The target is the bacterial large ribosomal subunit protein uL23: MRNVSEILVRPMVTEKSHVQLDQHGAYTFVVANDANKIEIAYAIEKQFNVKVTAVRTLRYAGKMKRMGKWAGRKASWKKAVVTLAEGDSIEIFEGV

The starting design is a 90-residue minibinder: PSEQEQLLAALKESLRQLKKYIKRFKKSNPKMARYLRRVYNGVKFVYEELKRMKKSDPPGKRHIILMYAYLAVLHFLRARYRAEKALAAQ

A model of the two together, with the target as the first chain:
Amino acid sequence: MRNVSEILVRPMVTEKSHVQLDQHGAYTFVVANDANKIEIAYAIEKQFNVKVTAVRTLRYAGKMKRMGKWAGRKASWKKAVVTLAEGDSIEIFEGV
Amino acid sequence: PSEQEQLLAALKESLRQLKKYIKRFKKSNPKMARYLRRVYNGVKFVYEELKRMKKSDPPGKRHIILMYAYLAVLHFLRARYRAEKALAAQ
Repeated sequence: MRNVSEILVRPMVTEKSHVQLDQHGAYTFVVANDANKIEIAYAIEKQFNVKVTAVRTLRYAGKMKRMGKWAGRKASWKKAVVTLAEGDSIEIFEGV
Repeated sequence: PSEQEQLLAALKESLRQLKKYIKRFKKSNPKMARYLRRVYNGVKFVYEELKRMKKSDPPGKRHIILMYAYLAVLHFLRARYRAEKALAAQ
């Protein structure tokens, strides 16, 4: 199983993210493009010591972009919406 | 500015706003004030860890510190969302 840092790129922080967290207990992460739901759940559970009940993934195609005198496609990216078991939360610290 | 600098600025502002909300609720809603203080303490801890992060730290360590910094901003936003809902209900 590869390292957590190779699976989880970063949490997404948007206006929707904190509302989804408050209302549904769901965190949104940018994840490795080739990560599957099993790996993502494992990484979250291992890093944060929580139980994951659902993972939903969405992939976005990269847009075409100019690179000097030629065009190239930006890398696609994937996001994961991760729902924790009732009563679980990610601790950022200080006994929250 | 770098990712670290952007996150430090966001966390510093988060702490400033949390202090104002805590003061606002201290007498009128002690439960909310206590919740906001717990969030404040967590964000403060993460802010201090991010301040100490060095470019020479192992990439894995830097990745974890940055991940918690994003989570701290997210938890601040949730706290502000809850605080504003409580104020609107008054």

The site combines a largely hydrophobic surface, including target L8, P11, L21, Y27, F48 and I92, with charged residues such as R10 and D22. The binder lays its third helix across it, from H63 to K85, while its second helix meets the target loop around F93. All structures and binding outcomes here are computed predictions, and none has been measured.

Does a mutant with A to G at position 72 and L to V at position 77 bind more tightly or more loosely than the starting design? More loosely, by prediction. On the third helix, position 72 still grazes target I92 and position 77 still meets H18, but binder H75 trades its hydrogen bond to target Y27 for one to the I90 backbone. Both new residues favor helices less, which may unsettle the fit. The starting design stays.

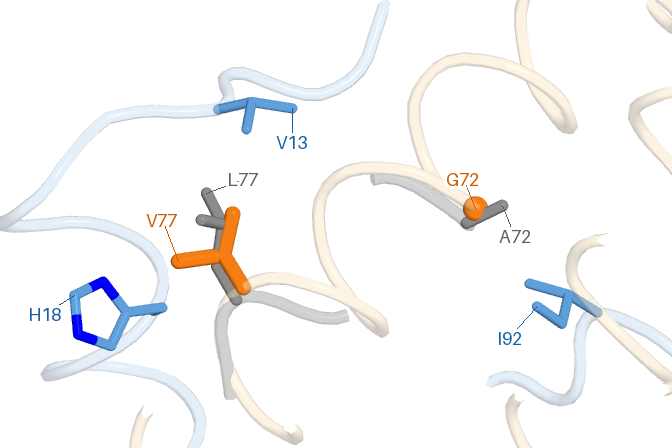
L to V at position 77 and A to G at position 72 near target V13, H18 and I92, with old side chains gray, new ones orange and target residues blue. Here and below, any dashes link polar atoms that lie close in one sampled model; the text counts only contacts that most of the models share.

Would you expect V to I at position 43 and L to R at position 71 to loosen the hold? Yes, the predicted hold is far looser, and no reliable bound arrangement emerges. Binder V43, on the second helix, only brushes target I92, whereas L71 nestles among P11, Y27 and F48. Putting a charge into that hydrophobic patch is the likelier cause.

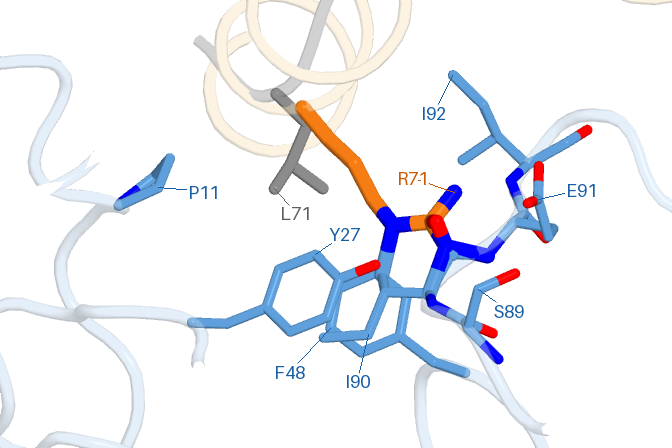
L to R at position 71, with target P11, Y27 and F48.

If we swap in Y to I at position 68 and H to I at position 75, does the binder hold on differently? Yes, it is modelled to lose much of its grip. Binder I68 keeps target I92 but loses F48. Binder I75 touches target I92 and V96 but cannot make histidine's hydrogen bond to Y27. Hydrophobicity alone apparently cannot replace this pair of rings.

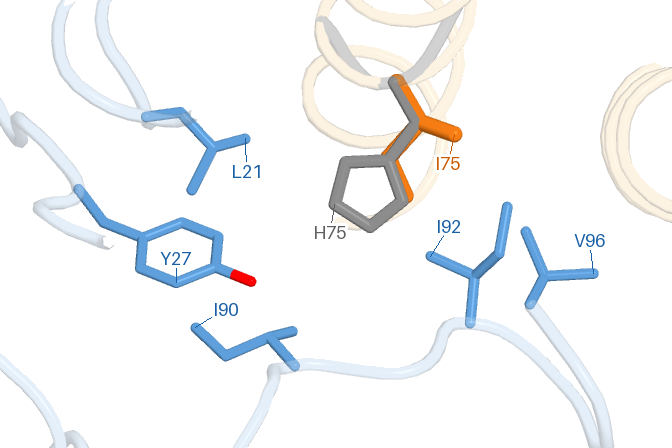
H to I at position 75, with target Y27, I92 and V96.

Is N to K at position 41, with Y to W at position 70, a gain or a loss? Seemingly neither: the prediction is a wash, and neither replacement is kept. Position 41 lets go of target E94, while tryptophan keeps the tyrosine's contacts with target P11 and V13 but not R10. The lost contacts may matter little, unless the replacements offset each other.

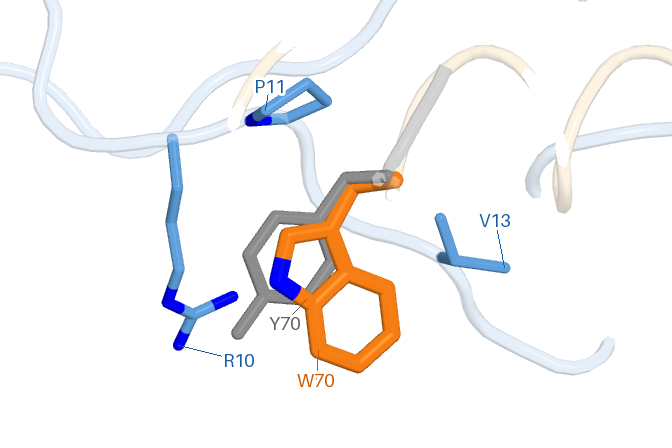
Y to W at position 70, with target R10, P11 and V13.

What is the expected effect of R to K at position 34 and L to P at position 74? They are expected to diminish binding greatly. Position 34 has no lasting contact either way. Binder L74, however, rests against target S17, H18, L21 and Y27, a surface that proline only skims. Proline also lacks the backbone hydrogen-bond donor a helix needs, so it probably harms both shape and packing.

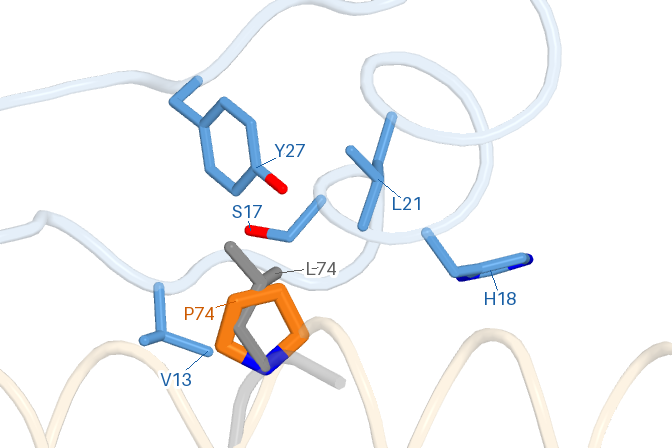
L to P at position 74, with target S17, H18, L21 and Y27.

Are Y to R at position 70 and L to K at position 74 likely to strengthen binding? No, predicted binding is far weaker, and the binder cannot be placed with confidence. In the earlier arrangement, arginine would sit near the like charge of target R10, and lysine would bring a charge to where leucine meets target L21 and Y27. Either could be responsible.

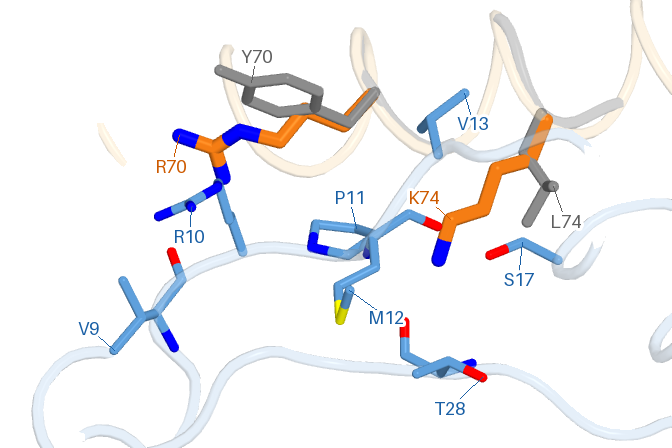
L to K at position 74 and Y to R at position 70, laid onto the earlier design's pose beside target R10, P11, V13 and S17.

Do L to G at position 74 and R to Y at position 82 make binding tighter or looser? Far looser, as computed. Glycine gives up the leucine's packing and merely grazes target V13. Binder Y82 hydrogen-bonds to target D22 where arginine made a salt bridge, and binder L71 and H75 lose interactions with target Y27. An unfilled space at position 74 plausibly hurts, though the missing charge may too.

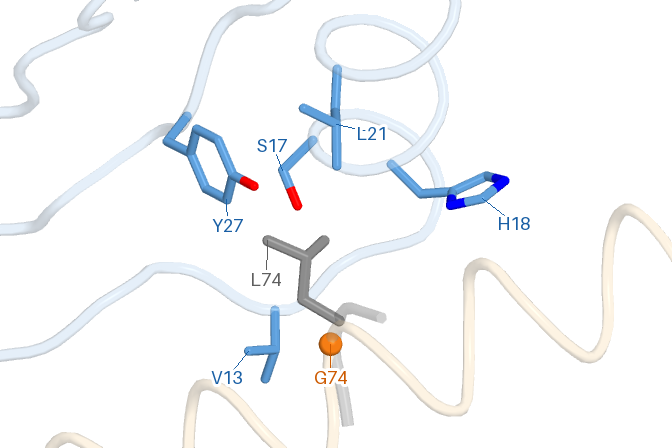
L to G at position 74, with target V13, S17, H18, L21 and Y27.

Would V to I at position 43 and V to L at position 73 loosen the hold? Yes, the modelled hold loosens. Position 43 remains at the fringe of target I92, while position 73 goes from resting on target V13 to scarcely meeting it. The longer leucine may fit that edge less well, but its effect is not isolated.

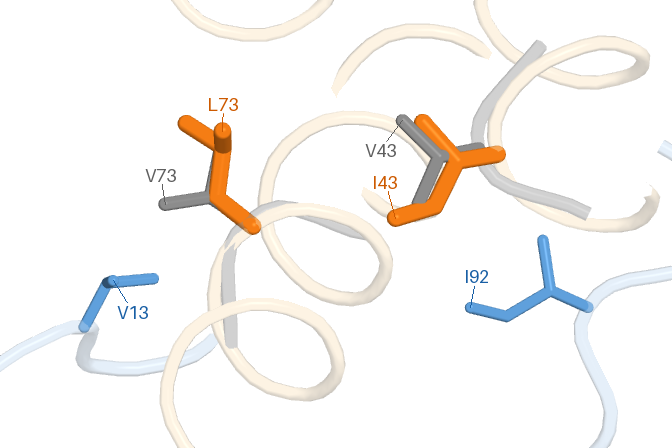
V to L at position 73 and V to I at position 43, with target V13 and I92.

With M to R at position 67 and A to K at position 72, does the grip change? Yes, it is predicted to fall sharply, leaving no dependable bound structure. Binder M67 lies against target L8, P11 and F48, and A72 sits close to I92. These nonpolar neighbors presumably offer the new charges little to make up for lost water.

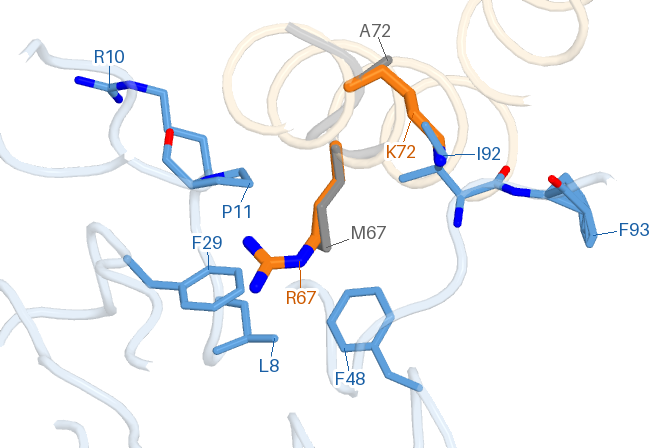
M to R at position 67 and A to K at position 72, laid onto the earlier design's pose beside target L8, P11, F48 and I92.

Would you call F to K at position 45, with A to N at position 89, a gain or a loss? Neither, by the computed estimate, so the starting design remains the best design so far. Binder F45 leans on target F93, whereas lysine only brushes F93 and V96. Position 89 stays out of steady contact. The aromatic pairing therefore looks dispensable.

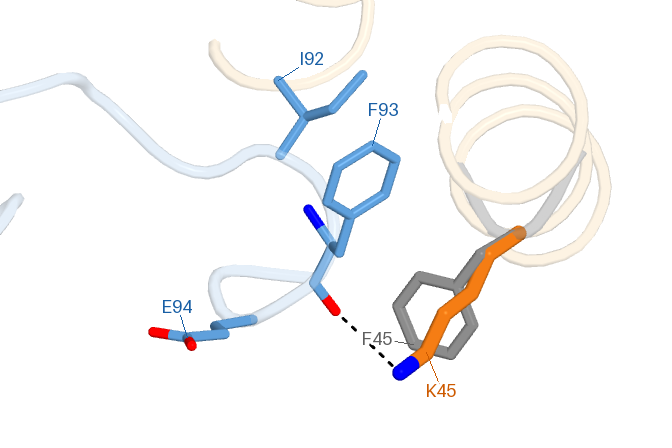
F to K at position 45, with target I92, F93 and E94.

What should we expect from N to R at position 41 and Y to E at position 70? They are expected to enhance binding, and both carry forward. Binder E70 loses target V13 but keeps P11 and R10, now forming a salt bridge with the latter. Position 41 leaves target E94 for a light touch on F93, and binder H63 gains a hydrogen bond to the target V9 backbone. Charge pairing is a plausible explanation, but either replacement could contribute.

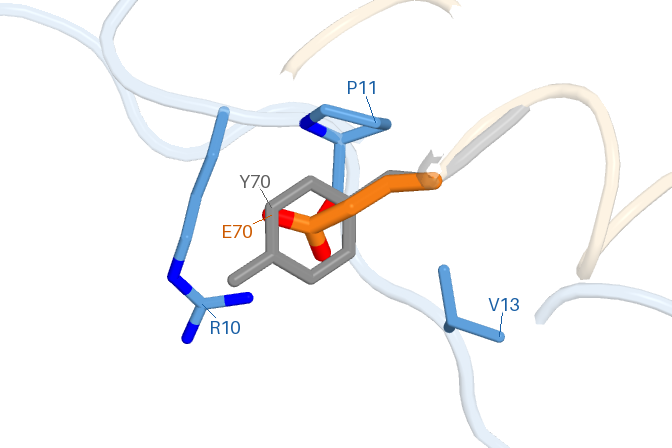
Y to E at position 70, with target R10, P11 and V13.

Are L to A at position 11 and E to I at position 70 likely to strengthen binding? Yes, predicted binding improves, and this mutant becomes the best design so far. Binder position 11, on the first helix, has no steady target contact before or after. Isoleucine gives up target R10, salt bridge included, and keeps P11, while binder L71 gains target I90. A nonpolar neighbor may suit the proline, but the contacts do not fully explain the gain.

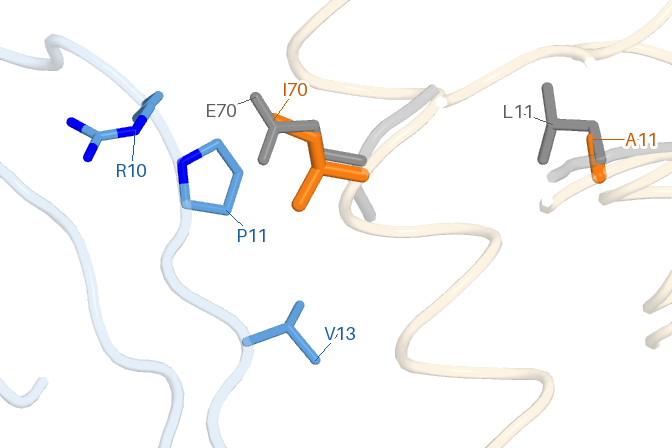
E to I at position 70 and L to A at position 11, with target R10, P11 and V13.

Does a mutant with L to M at position 74 and Y to S at position 81 bind more tightly or more loosely than the best design so far? Much more loosely, the prediction says. Methionine keeps target S17 and Y27 but loses H18 and L21. Serine hardly reaches target H18, where tyrosine covered H18, V19 and D22, and binder K85 loses its salt bridge to D22. Together they seem to loosen the contact along this target helix.

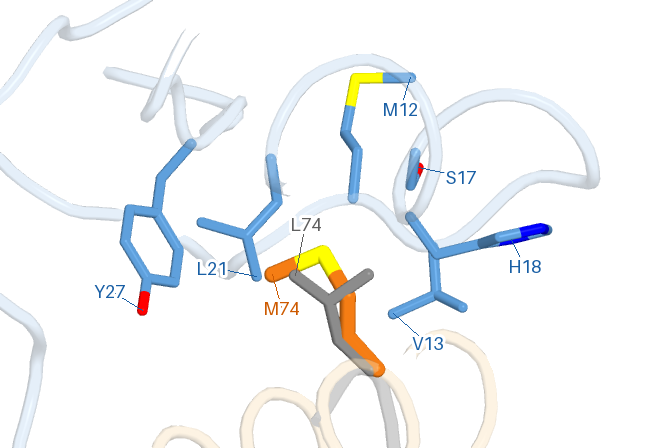
L to M at position 74, with target S17, H18, L21 and Y27.

Would you expect F to L at position 45 and Y to W at position 68 to loosen the hold? Yes, the computed hold is looser. Position 45 shifts from target F93 to E94. Tryptophan reaches more of the target loop, adding I90, E91 and V96, but lacks the hydrogen bond that Y68 now makes to target Q47. Binder L71 and H75 also lose target I90 and I92 respectively, so the larger ring may crowd its neighbors.

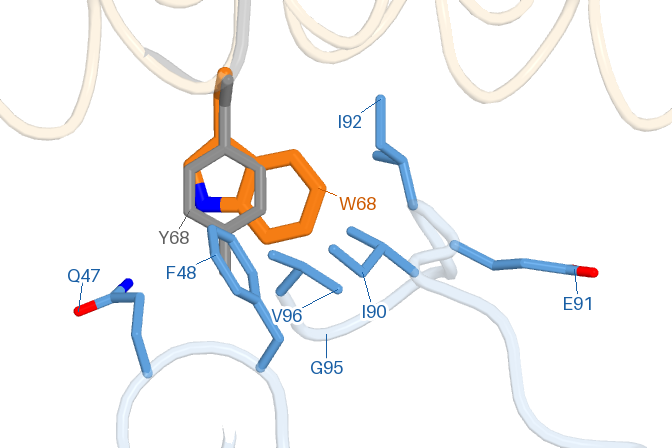
Y to W at position 68, with target Q47, F48, I90, E91, I92 and V96.

If we swap in M to L at position 67 and H to M at position 75, does the binder hold on differently? Yes, its predicted hold is far weaker. Leucine preserves the contacts with target L8, P11 and F48. Methionine at position 75 loses the hydrogen bond to target Y27 and only skims Y27, I90 and I92, where histidine sat snugly. That makes position 75 the stronger suspect.

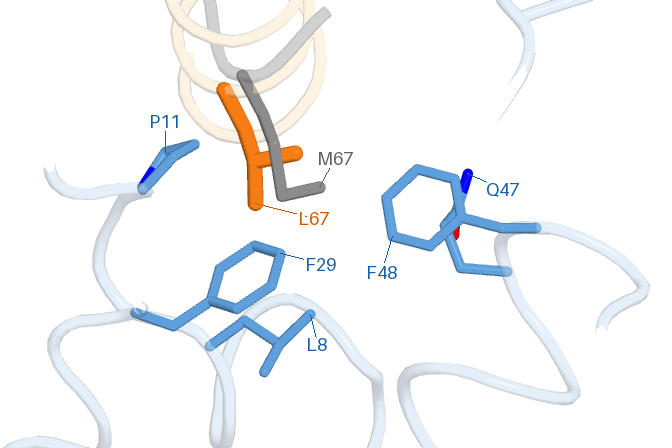
M to L at position 67, with target L8, P11 and F48.

Is L to M at position 71, with A to V at position 72, a gain or a loss? A predicted loss, so neither replacement is kept. Methionine retains target P11, Y27 and I90 but exchanges F48 for F29, and valine settles against target I92. The added packing may not repay the loss of F48, methionine's flexibility or valine's poorer fit to a helix.

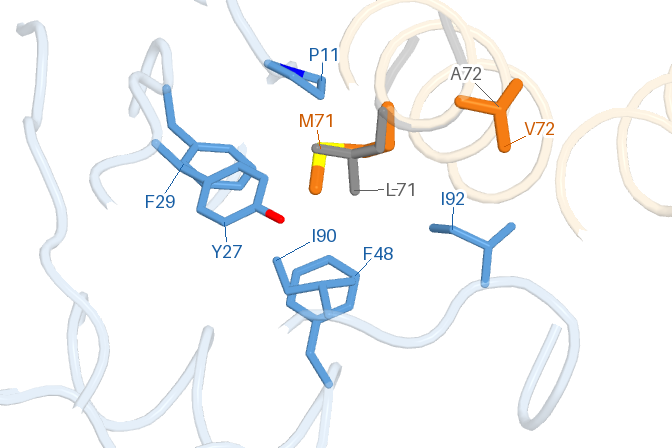
L to M at position 71 and A to V at position 72, with target P11, Y27, F29, F48 and I92.

The best design overall carries L to A at position 11, N to R at position 41 and Y to I at position 70. It is predicted to bind far better than the start, with a confidently modelled interface: PSEQEQLLAAAKESLRQLKKYIKRFKKSNPKMARYLRRVYRGVKFVYEELKRMKKSDPPGKRHIILMYAILAVLHFLRARYRAEKALAAQ

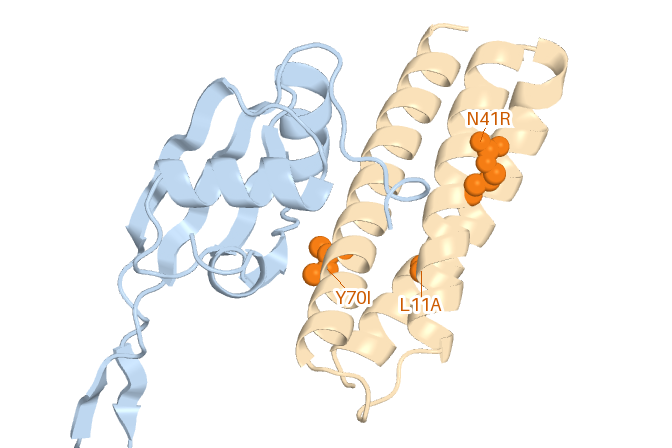
The whole final complex, with the target pale blue, the binder pale orange and side chains that differ from the start as orange spheres.

So what does this target want? The predictions favor a helix with binder M67, L71 and L74 covering the hydrophobic surface around target P11, L21, Y27 and F48. Beside them, binder Y68 and H75 combine ring packing with hydrogen bonds to target Q47 and Y27. At one end, binder H63 bonds to the target backbone; at the other, Y81 covers target H18 and V19 while R82 and K85 pair with target D22.

Binder positions 41, 45 and 70 are more forgiving, with arginine, phenylalanine and isoleucine in the best combination found. Because replacements come in pairs, each position's role is an inference. Still, the predictions argue against charges at 67, 71 or 74, against giving up leucine at 74 or histidine at 75, and against assuming that a larger side chain with more contacts will fit better.